# Nanobody substitutions against a bacterial replication initiation protein

The site on this bacterial replication initiation protein poses a mixed chemical problem. Its helices, strands and loops place charged and small polar side chains among hydrophobic ones, so a binder must cover nonpolar surface without leaving buried polar groups unpaired.

Target sequence: SADSAPYVLDLKEKFYSFRLGELSRINGKYALIMLKLWESYRRGKEKHTTITGDLEEWESWFLGKDKRLPAGQFFQKVITRAIEELSDKMSVSFFVTTLKRGRKVVGYEITINDASKE

Starting nanobody sequence: QVQLQESGGGLVQAGGSLRLSCAASGNISSFITVGWYRQAPGKEREFVAAITRRGRTNYADSVKGRFTISRDNAKNTVYLQMNSLKPEDTAVYYCASSTPTYWGQGTQVTVSS

Modelled complex:
């Protein structure tokens, strides 16, 4: 809602010129944040964009500096929600590798595959 | 722990068809996306096709119009129908789930000219 309005506008201006129809259908704040990350990491004609980070980095990107969730809740409520909306509304697919130390989740490696330009 | 097992690979002449299957040991509908990737010798693994649990399909440009991905939730299986095969389609084909990611072992597809 109001908390996400300036963020949404800035994202759409930078990414909008690229995929007008698809962007107009994206409404979830976590999906929009994932799009911003994808835009910032993608390079030229690459079909795949890989983003790697520890749990603190991923949570900071999506929740800001002060808010944290346990790893399982973050994955289910934030990452999964973002990926499902983007996968259903755009010609993209996602690849998630959970980074672990023992049985503890310590981060993620997410690959974004742009099927619109194959 | 979910296991993905590919089948249906083999040798086929150019212009021919093959149907790949990816059977899952668990509930395939629990994944947001299941898809196919392929890797030819000396090349990077590349995206081929994916289907979401809501049924949206996506294809690499190199296979659009020739390959069709589908899903049968009752059988916990995803299929890749490959028609009009070309020598360039020769690769090991991998089934993969997303969220969480699991990989199959791969099945070899060889298209002779």

All structures and changes in binding come from computational prediction, not laboratory measurement. Residues are numbered sequentially along each chain, not by an antibody scheme. Every substitution is in the binder, and each variant is compared with the template, the best design so far. The first template is the starting nanobody, which the model cannot place reliably on the target.

## Ala96Trp and Thr99Glu

These substitutions add an indole ring and a carboxylate to CDR3, where neither original residue has established contacts. Together they leave predicted affinity about the same, and the template is kept. Trp96 rests against target Ser93 and Phe95, while Glu99 contacts target Phe75 and Thr80 and hydrogen-bonds to the latter. Why these contacts bring no net gain is unclear.

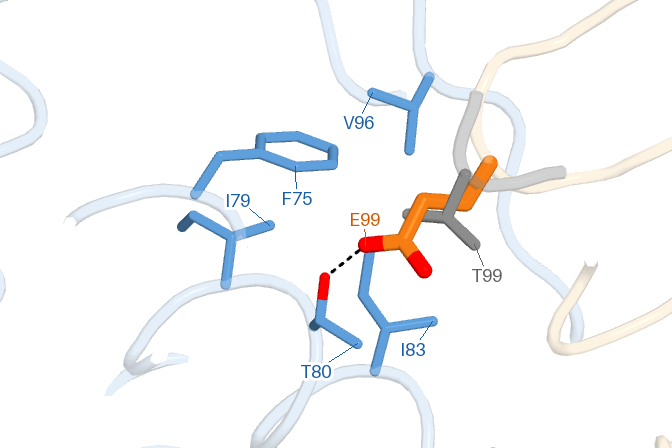
Thr99Glu is shown with target Phe75, Thr80 and Ile83, with the old side chain gray, the new one orange and target residues blue. Dashes in these pictures mark polar contacts in a single prediction; the discussion ignores those that don't recur across predictions.

## Tyr59Trp and Ser98Pro

This variant enlarges an aromatic residue in CDR2 and puts proline in CDR3, at positions with no known partners. With both, the complex is expected to be less stable. Its geometry remains uncertain, although proline removes a backbone hydrogen-bond donor and may restrict the loop unfavorably.

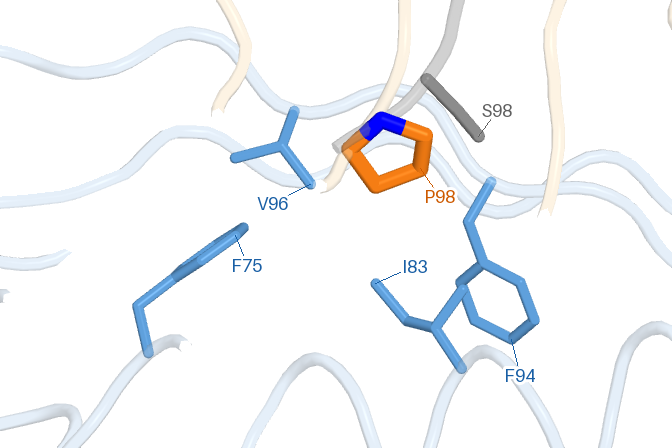
Ser98Pro is shown with target Phe75, Ile83, Phe94 and Val96.

## Asn58Gly and Tyr59Phe

Two adjacent CDR2 residues, neither with defined contacts, lose an amide side chain and a hydroxyl. The computed result is weaker binding. No reliable arrangement emerges, so lost polar groups and added backbone flexibility are only possible causes.

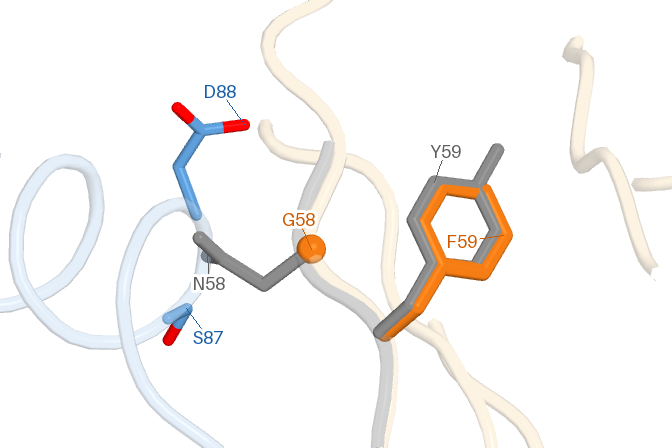
Asn58Gly and Tyr59Phe appear with target Ser87 and Asp88, with the old binder overlaid on the new pose.

## Thr52Ser and Ser98Asn

Still on the starting template, CDR2 position 52 loses a methyl group and CDR3 position 98 exchanges a hydroxyl for an amide. When the pair is modeled, the complex is destabilized. There are no dependable contacts to explain the loss.

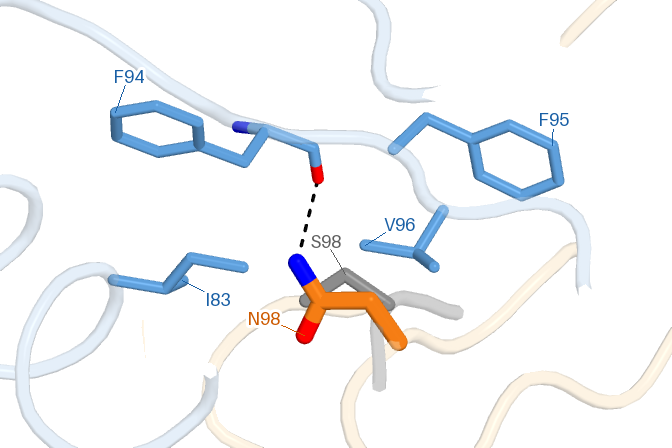
Ser98Asn is shown with target Ile83, Phe94, Phe95 and Val96.

## Thr52Ala and Arg54Leu

Nonpolar side chains replace a hydroxyl-bearing residue and a cation in CDR2, both without assigned partners. The pair lowers predicted affinity. The binding mode stays unresolved, but a less polar loop may be a poorer match for a site with several acidic residues.

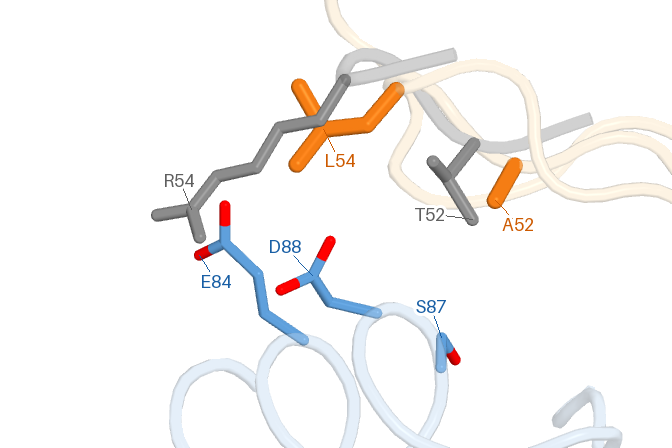
Arg54Leu and Thr52Ala appear with target Glu84, Ser87 and Asp88.

## Ile32Gly and Tyr59Arg

This variant removes a branched hydrophobic side chain from CDR1 and adds a positive charge to CDR2, again where prior contacts are unknown. If the binder acquires both, a less stable complex is predicted. Loss of hydrophobic surface could contribute, though the model offers no firm placement to support this.

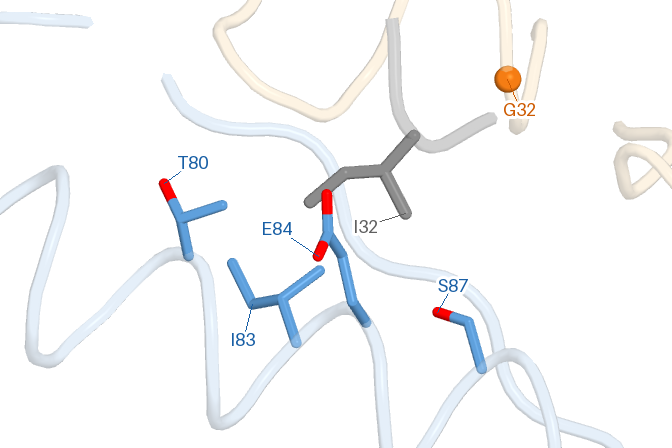
Ile32Gly is shown with target Thr80, Ile83, Glu84 and Ser87.

## Asn58Ser

A single substitution shortens a CDR2 side chain whose partners are undefined. Computed binding is essentially unaltered, and the template stays. The variant also lacks a reliable orientation, so the tie suggests only that either small, neutral polar residue is tolerated in this background.

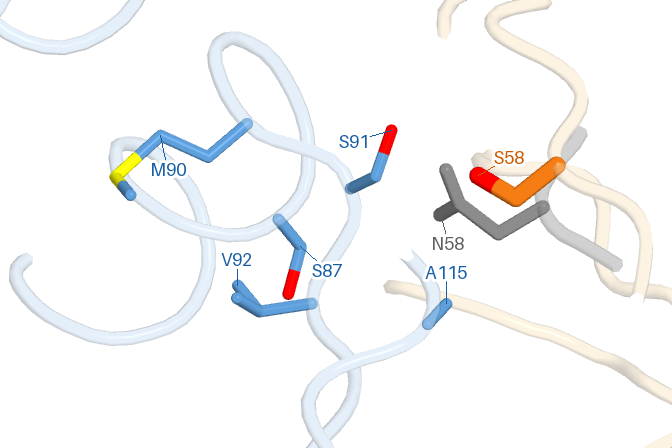
Asn58Ser is shown with target Ser87, Ser91 and Ala115.

## Arg54Pro and Arg56Asp

Two CDR2 arginines with no established contacts give way to a proline and an acid. In the model, this destabilizes the complex. Contacts remain undetermined, but the shift toward negative charge may suit the target's carboxylates poorly, and proline may distort the loop.

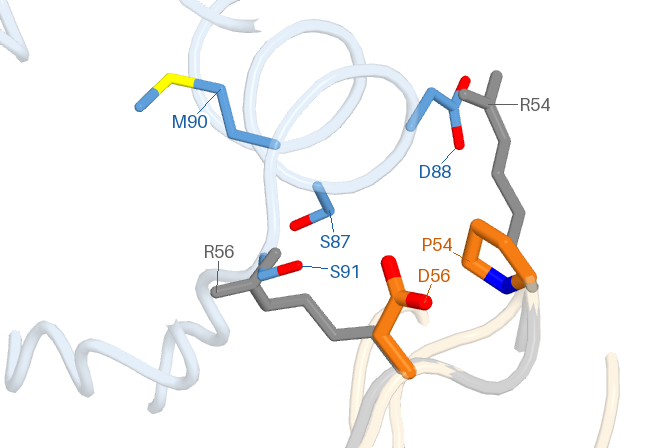
Arg56Asp and Arg54Pro appear with target Asp88, Met90 and Ser91, with the old binder overlaid on the new pose.

## Arg54Tyr and Thr101Met

An aromatic ring replaces a charge in the starting CDR2, and a flexible thioether replaces threonine in CDR3. These changes reduce predicted affinity. No trustworthy interface forms in the model, and the effect of either substitution could mask that of the other.

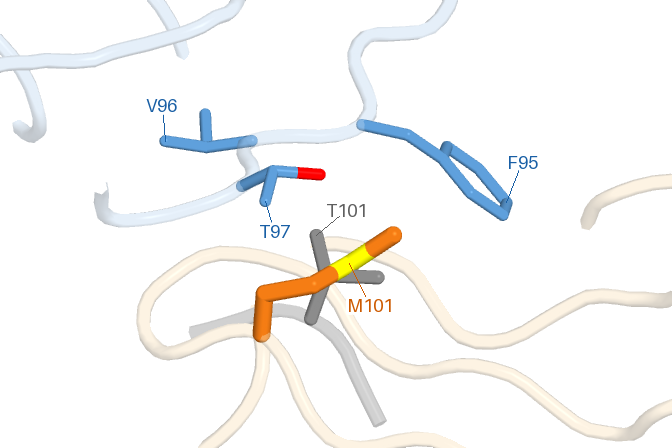
Thr101Met is shown with target Phe95, Val96 and Thr97.

## Arg56Glu and Ser98Arg

This pair reverses a CDR2 charge and adds a long cation to CDR3, at positions with unassigned contacts. A binder carrying both is expected to form a less stable complex. Charge repulsion or crowding is plausible, but the placement is too uncertain to distinguish them.

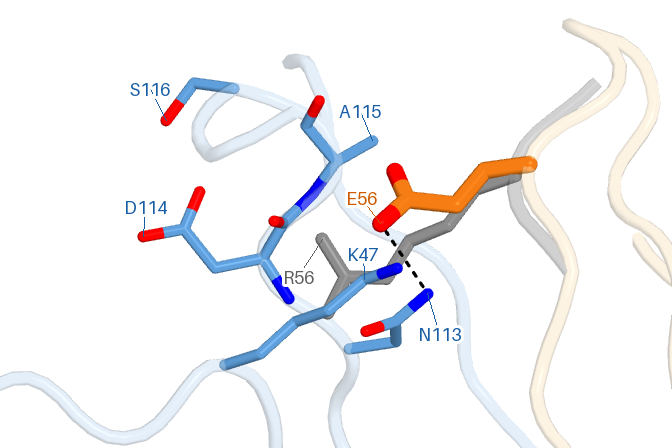
Arg56Glu appears with target Lys47, Asn113 and Asp114, with the old binder overlaid on the new pose.

## Arg53Tyr and Thr99Glu

Here CDR2 loses a cation and CDR3 gains an anion, with no partners known for the original residues. The calculation gives weaker binding. The contacts that Glu99 makes in the Ala96Trp variant are not reliably recovered, suggesting that this glutamate is not enough to orient the binder.

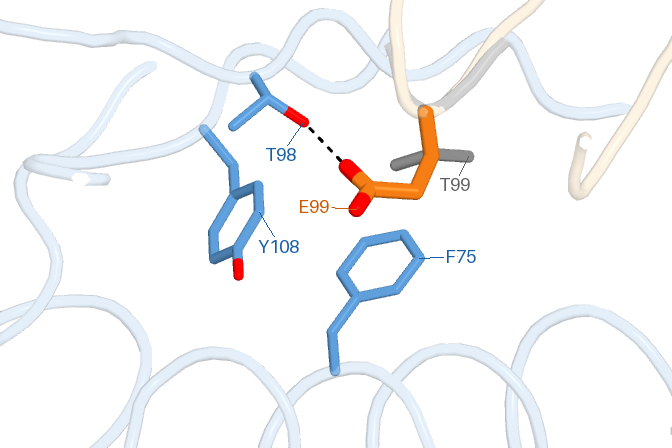
Thr99Glu appears with target Phe75, Thr98 and Tyr108, with the old binder overlaid on the new pose.

## Arg54Lys and Tyr59Gly

This variant exchanges one cation for another and removes an aromatic ring, both at CDR2 positions without defined contacts. When the pair is modeled, the complex is stabilized, and the variant becomes the template.

The binder now adopts a well-defined position. Lys54 lies against target Asp88 and forms a salt bridge with it, while Gly59 only grazes target Ala115. Lysine may present its charge at a more suitable distance, or removing the ring may let the loop settle. Neither substitution is tested alone.

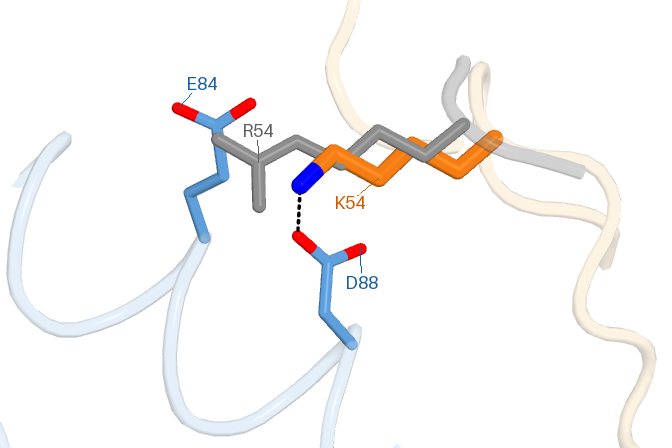
Arg54Lys is shown with target Glu84 and Asp88.

## Arg53Leu and Arg56Ser

In the new template's CDR2, Arg53 forms a salt bridge with target Glu84. Binder Arg56 lies along target Asp88 and Met90 and hydrogen-bonds to target Ser91 and the Met90 backbone. Replacing the arginines with leucine and serine sharply lowers predicted affinity. The binder loses its defined position, probably because neither replacement supplies the charge or long-reaching hydrogen-bond donors that suit this acidic patch. The individual costs cannot be separated.

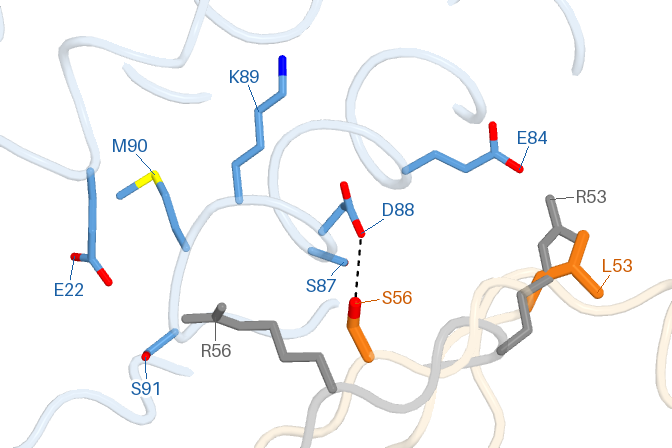
Arg56Ser and Arg53Leu appear with target Glu22, Glu84, Asp88, Met90 and Ser91.

## Asn58Asp

Binder Asn58 in CDR2 contacts target Ser91 and Ala115. With the similarly shaped aspartate in its place, the complex is predicted to be less stable. The orientation again becomes uncertain. A likely reason is the cost of partly burying a carboxylate beside residues that offer no countercharge.

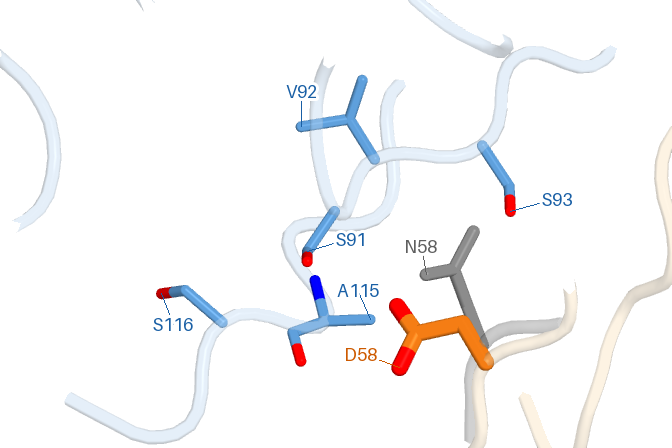
Asn58Asp appears with target Ser91, Ser93 and Ala115, with the variant overlaid on the earlier design's pose.

## Ala50Leu and Ala96Leu

Ala50 in CDR2 makes marginal contact with target Ser93, and Ala96 in CDR3 sits against target Phe95. With leucine at both positions, computed binding is weaker.

Each leucine packs against the same partner as its alanine, and binder Asn58 gains a hydrogen bond to the target Ser87 backbone. However, binder Lys54, Arg56 and Asn58 lose their packing against target Asp88, Met90 and Ser91, respectively. The added bulk appears to shift CDR2, costing more at neighboring positions than it gains locally.

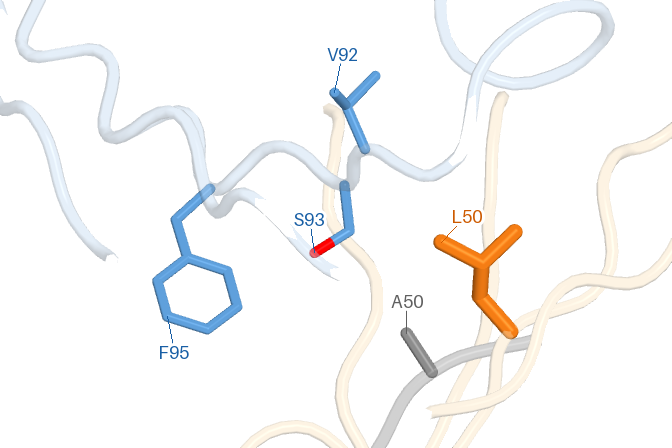
Ala50Leu is shown with target Val92, Ser93 and Phe95.

## Thr101Leu

Thr101 in CDR3 hydrogen-bonds to the backbone of target Val96 through both its own backbone and its hydroxyl. When leucine is modeled here, the complex is greatly stabilized, and this variant becomes the template.

Leu101 keeps the backbone bond and packs against target Phe95, while binder Ser98 gains a backbone-to-backbone hydrogen bond with target Val96. Covering the aromatic ring and improving backbone pairing apparently outweigh the lost hydroxyl. The earlier Thr101Met is also hydrophobic, but it comes with Arg54Tyr on a different template and is not a direct comparison.

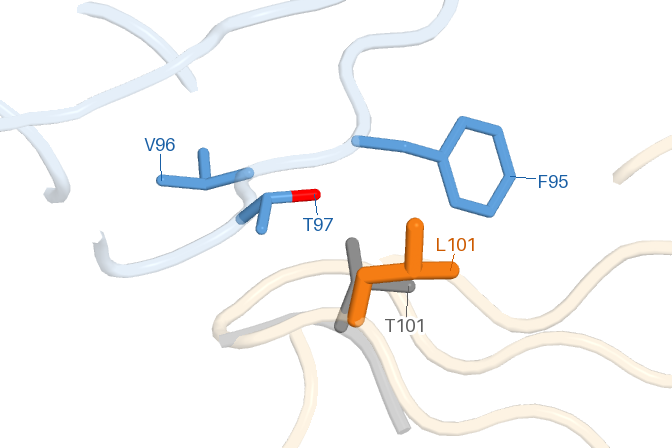
Thr101Leu is shown with target Phe95, Val96 and Thr97.

## Thr33Ile and Asn58Gln

Thr33 in CDR1 lightly brushes target Ser87, Ser93 and Phe95, while Asn58 in CDR2 contacts target Ser91 and Ala115. Enlarging them to isoleucine and glutamine greatly reduces predicted affinity. The model no longer places the binder reliably. One or both positions may lack room for a larger side chain.

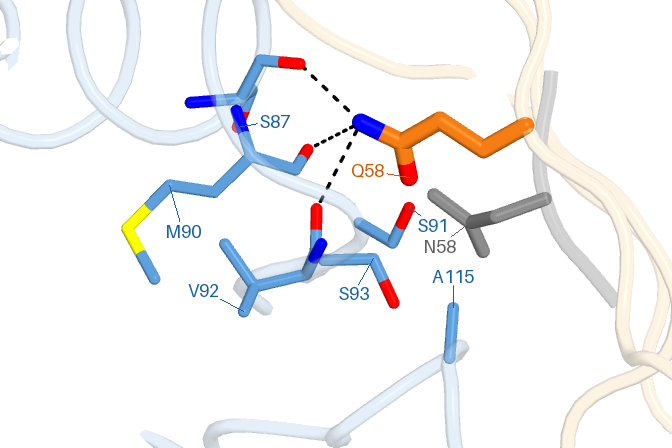
Asn58Gln is shown with target Ser87, Ser91, Ser93 and Ala115.

## Gly59Asp and Ser97Thr

Gly59 in CDR2 and Ser97 in CDR3 make only glancing contact with target Ala115 and Phe95, respectively. With aspartate and threonine installed, the complex is expected to be more stable, and both are carried forward. The new residues touch the same partners just as lightly, so the contacts do not explain the gain. Both may restrict loop motion helpfully, but this is conjecture.

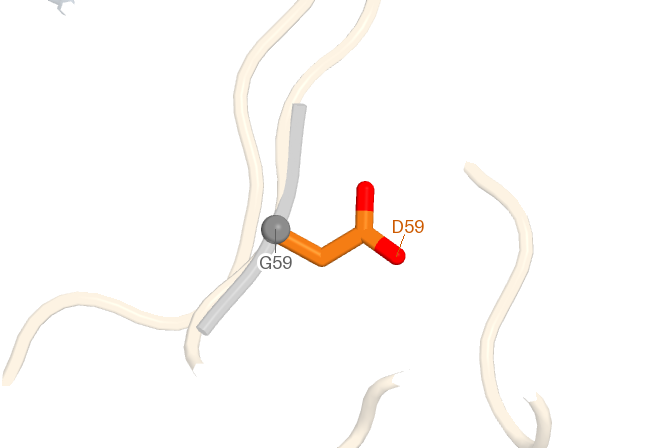
Gly59Asp is shown with no target residue close enough to be drawn.

## The design carrying Arg54Lys, Tyr59Asp, Ser97Thr and Thr101Leu

The best design combines these four substitutions, reaching Asp59 by way of glycine. It is predicted to bind far better than the starting nanobody, and its interface is modeled with confidence.

Final sequence: QVQLQESGGGLVQAGGSLRLSCAASGNISSFITVGWYRQAPGKEREFVAAITRKGRTNDADSVKGRFTISRDNAKNTVYLQMNSLKPEDTAVYYCATSTPLYWGQGTQVTVSS

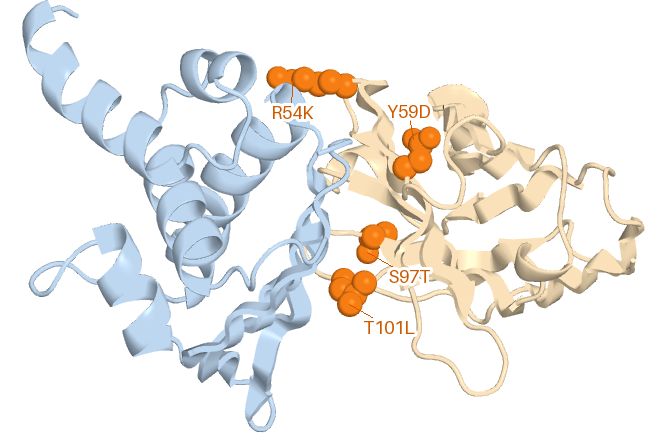
The final complex is shown with the target pale blue, the binder pale orange and side chains that differ from the start as orange spheres.

## What the predictions favor at this site

The predictions favor hydrophobic cover for target Phe95 together with backbone pairing to target Val96. Binder Leu101 and Ser98 provide both, and leucine at 101 is the only gain traced to a single substitution. Binder Ala96 and framework residues Tyr37 and Phe47 also surround the ring, with Tyr37 hydrogen-bonding to target Asn113. Binder Ile32, Thr99 and Pro100 extend the packing over a helical surface that includes target Phe75, Thr80 and Ile83.

The acidic patch favors long, positively charged side chains in CDR2. In the final model, binder Arg53, Lys54 and Arg56 form salt bridges with target Glu84, Asp88 and Glu22, respectively, and Arg56 also hydrogen-bonds to the target backbone. Beside target Ala115, the preference is for a compact, neutral polar residue at binder position 58. Variants with glycine or aspartate at 59 fare better than those with large side chains, although each carries a second change.

The predictions argue against removing positive charge from binder positions 53, 54 or 56, placing an acid at 58, or enlarging 50 and 96 or 33 and 58 together. Every variant that replaces Ser98 also fares worse. Apart from Asn58Asp, these cautions rest on paired substitutions, so they apply more firmly to the combinations than to any one residue.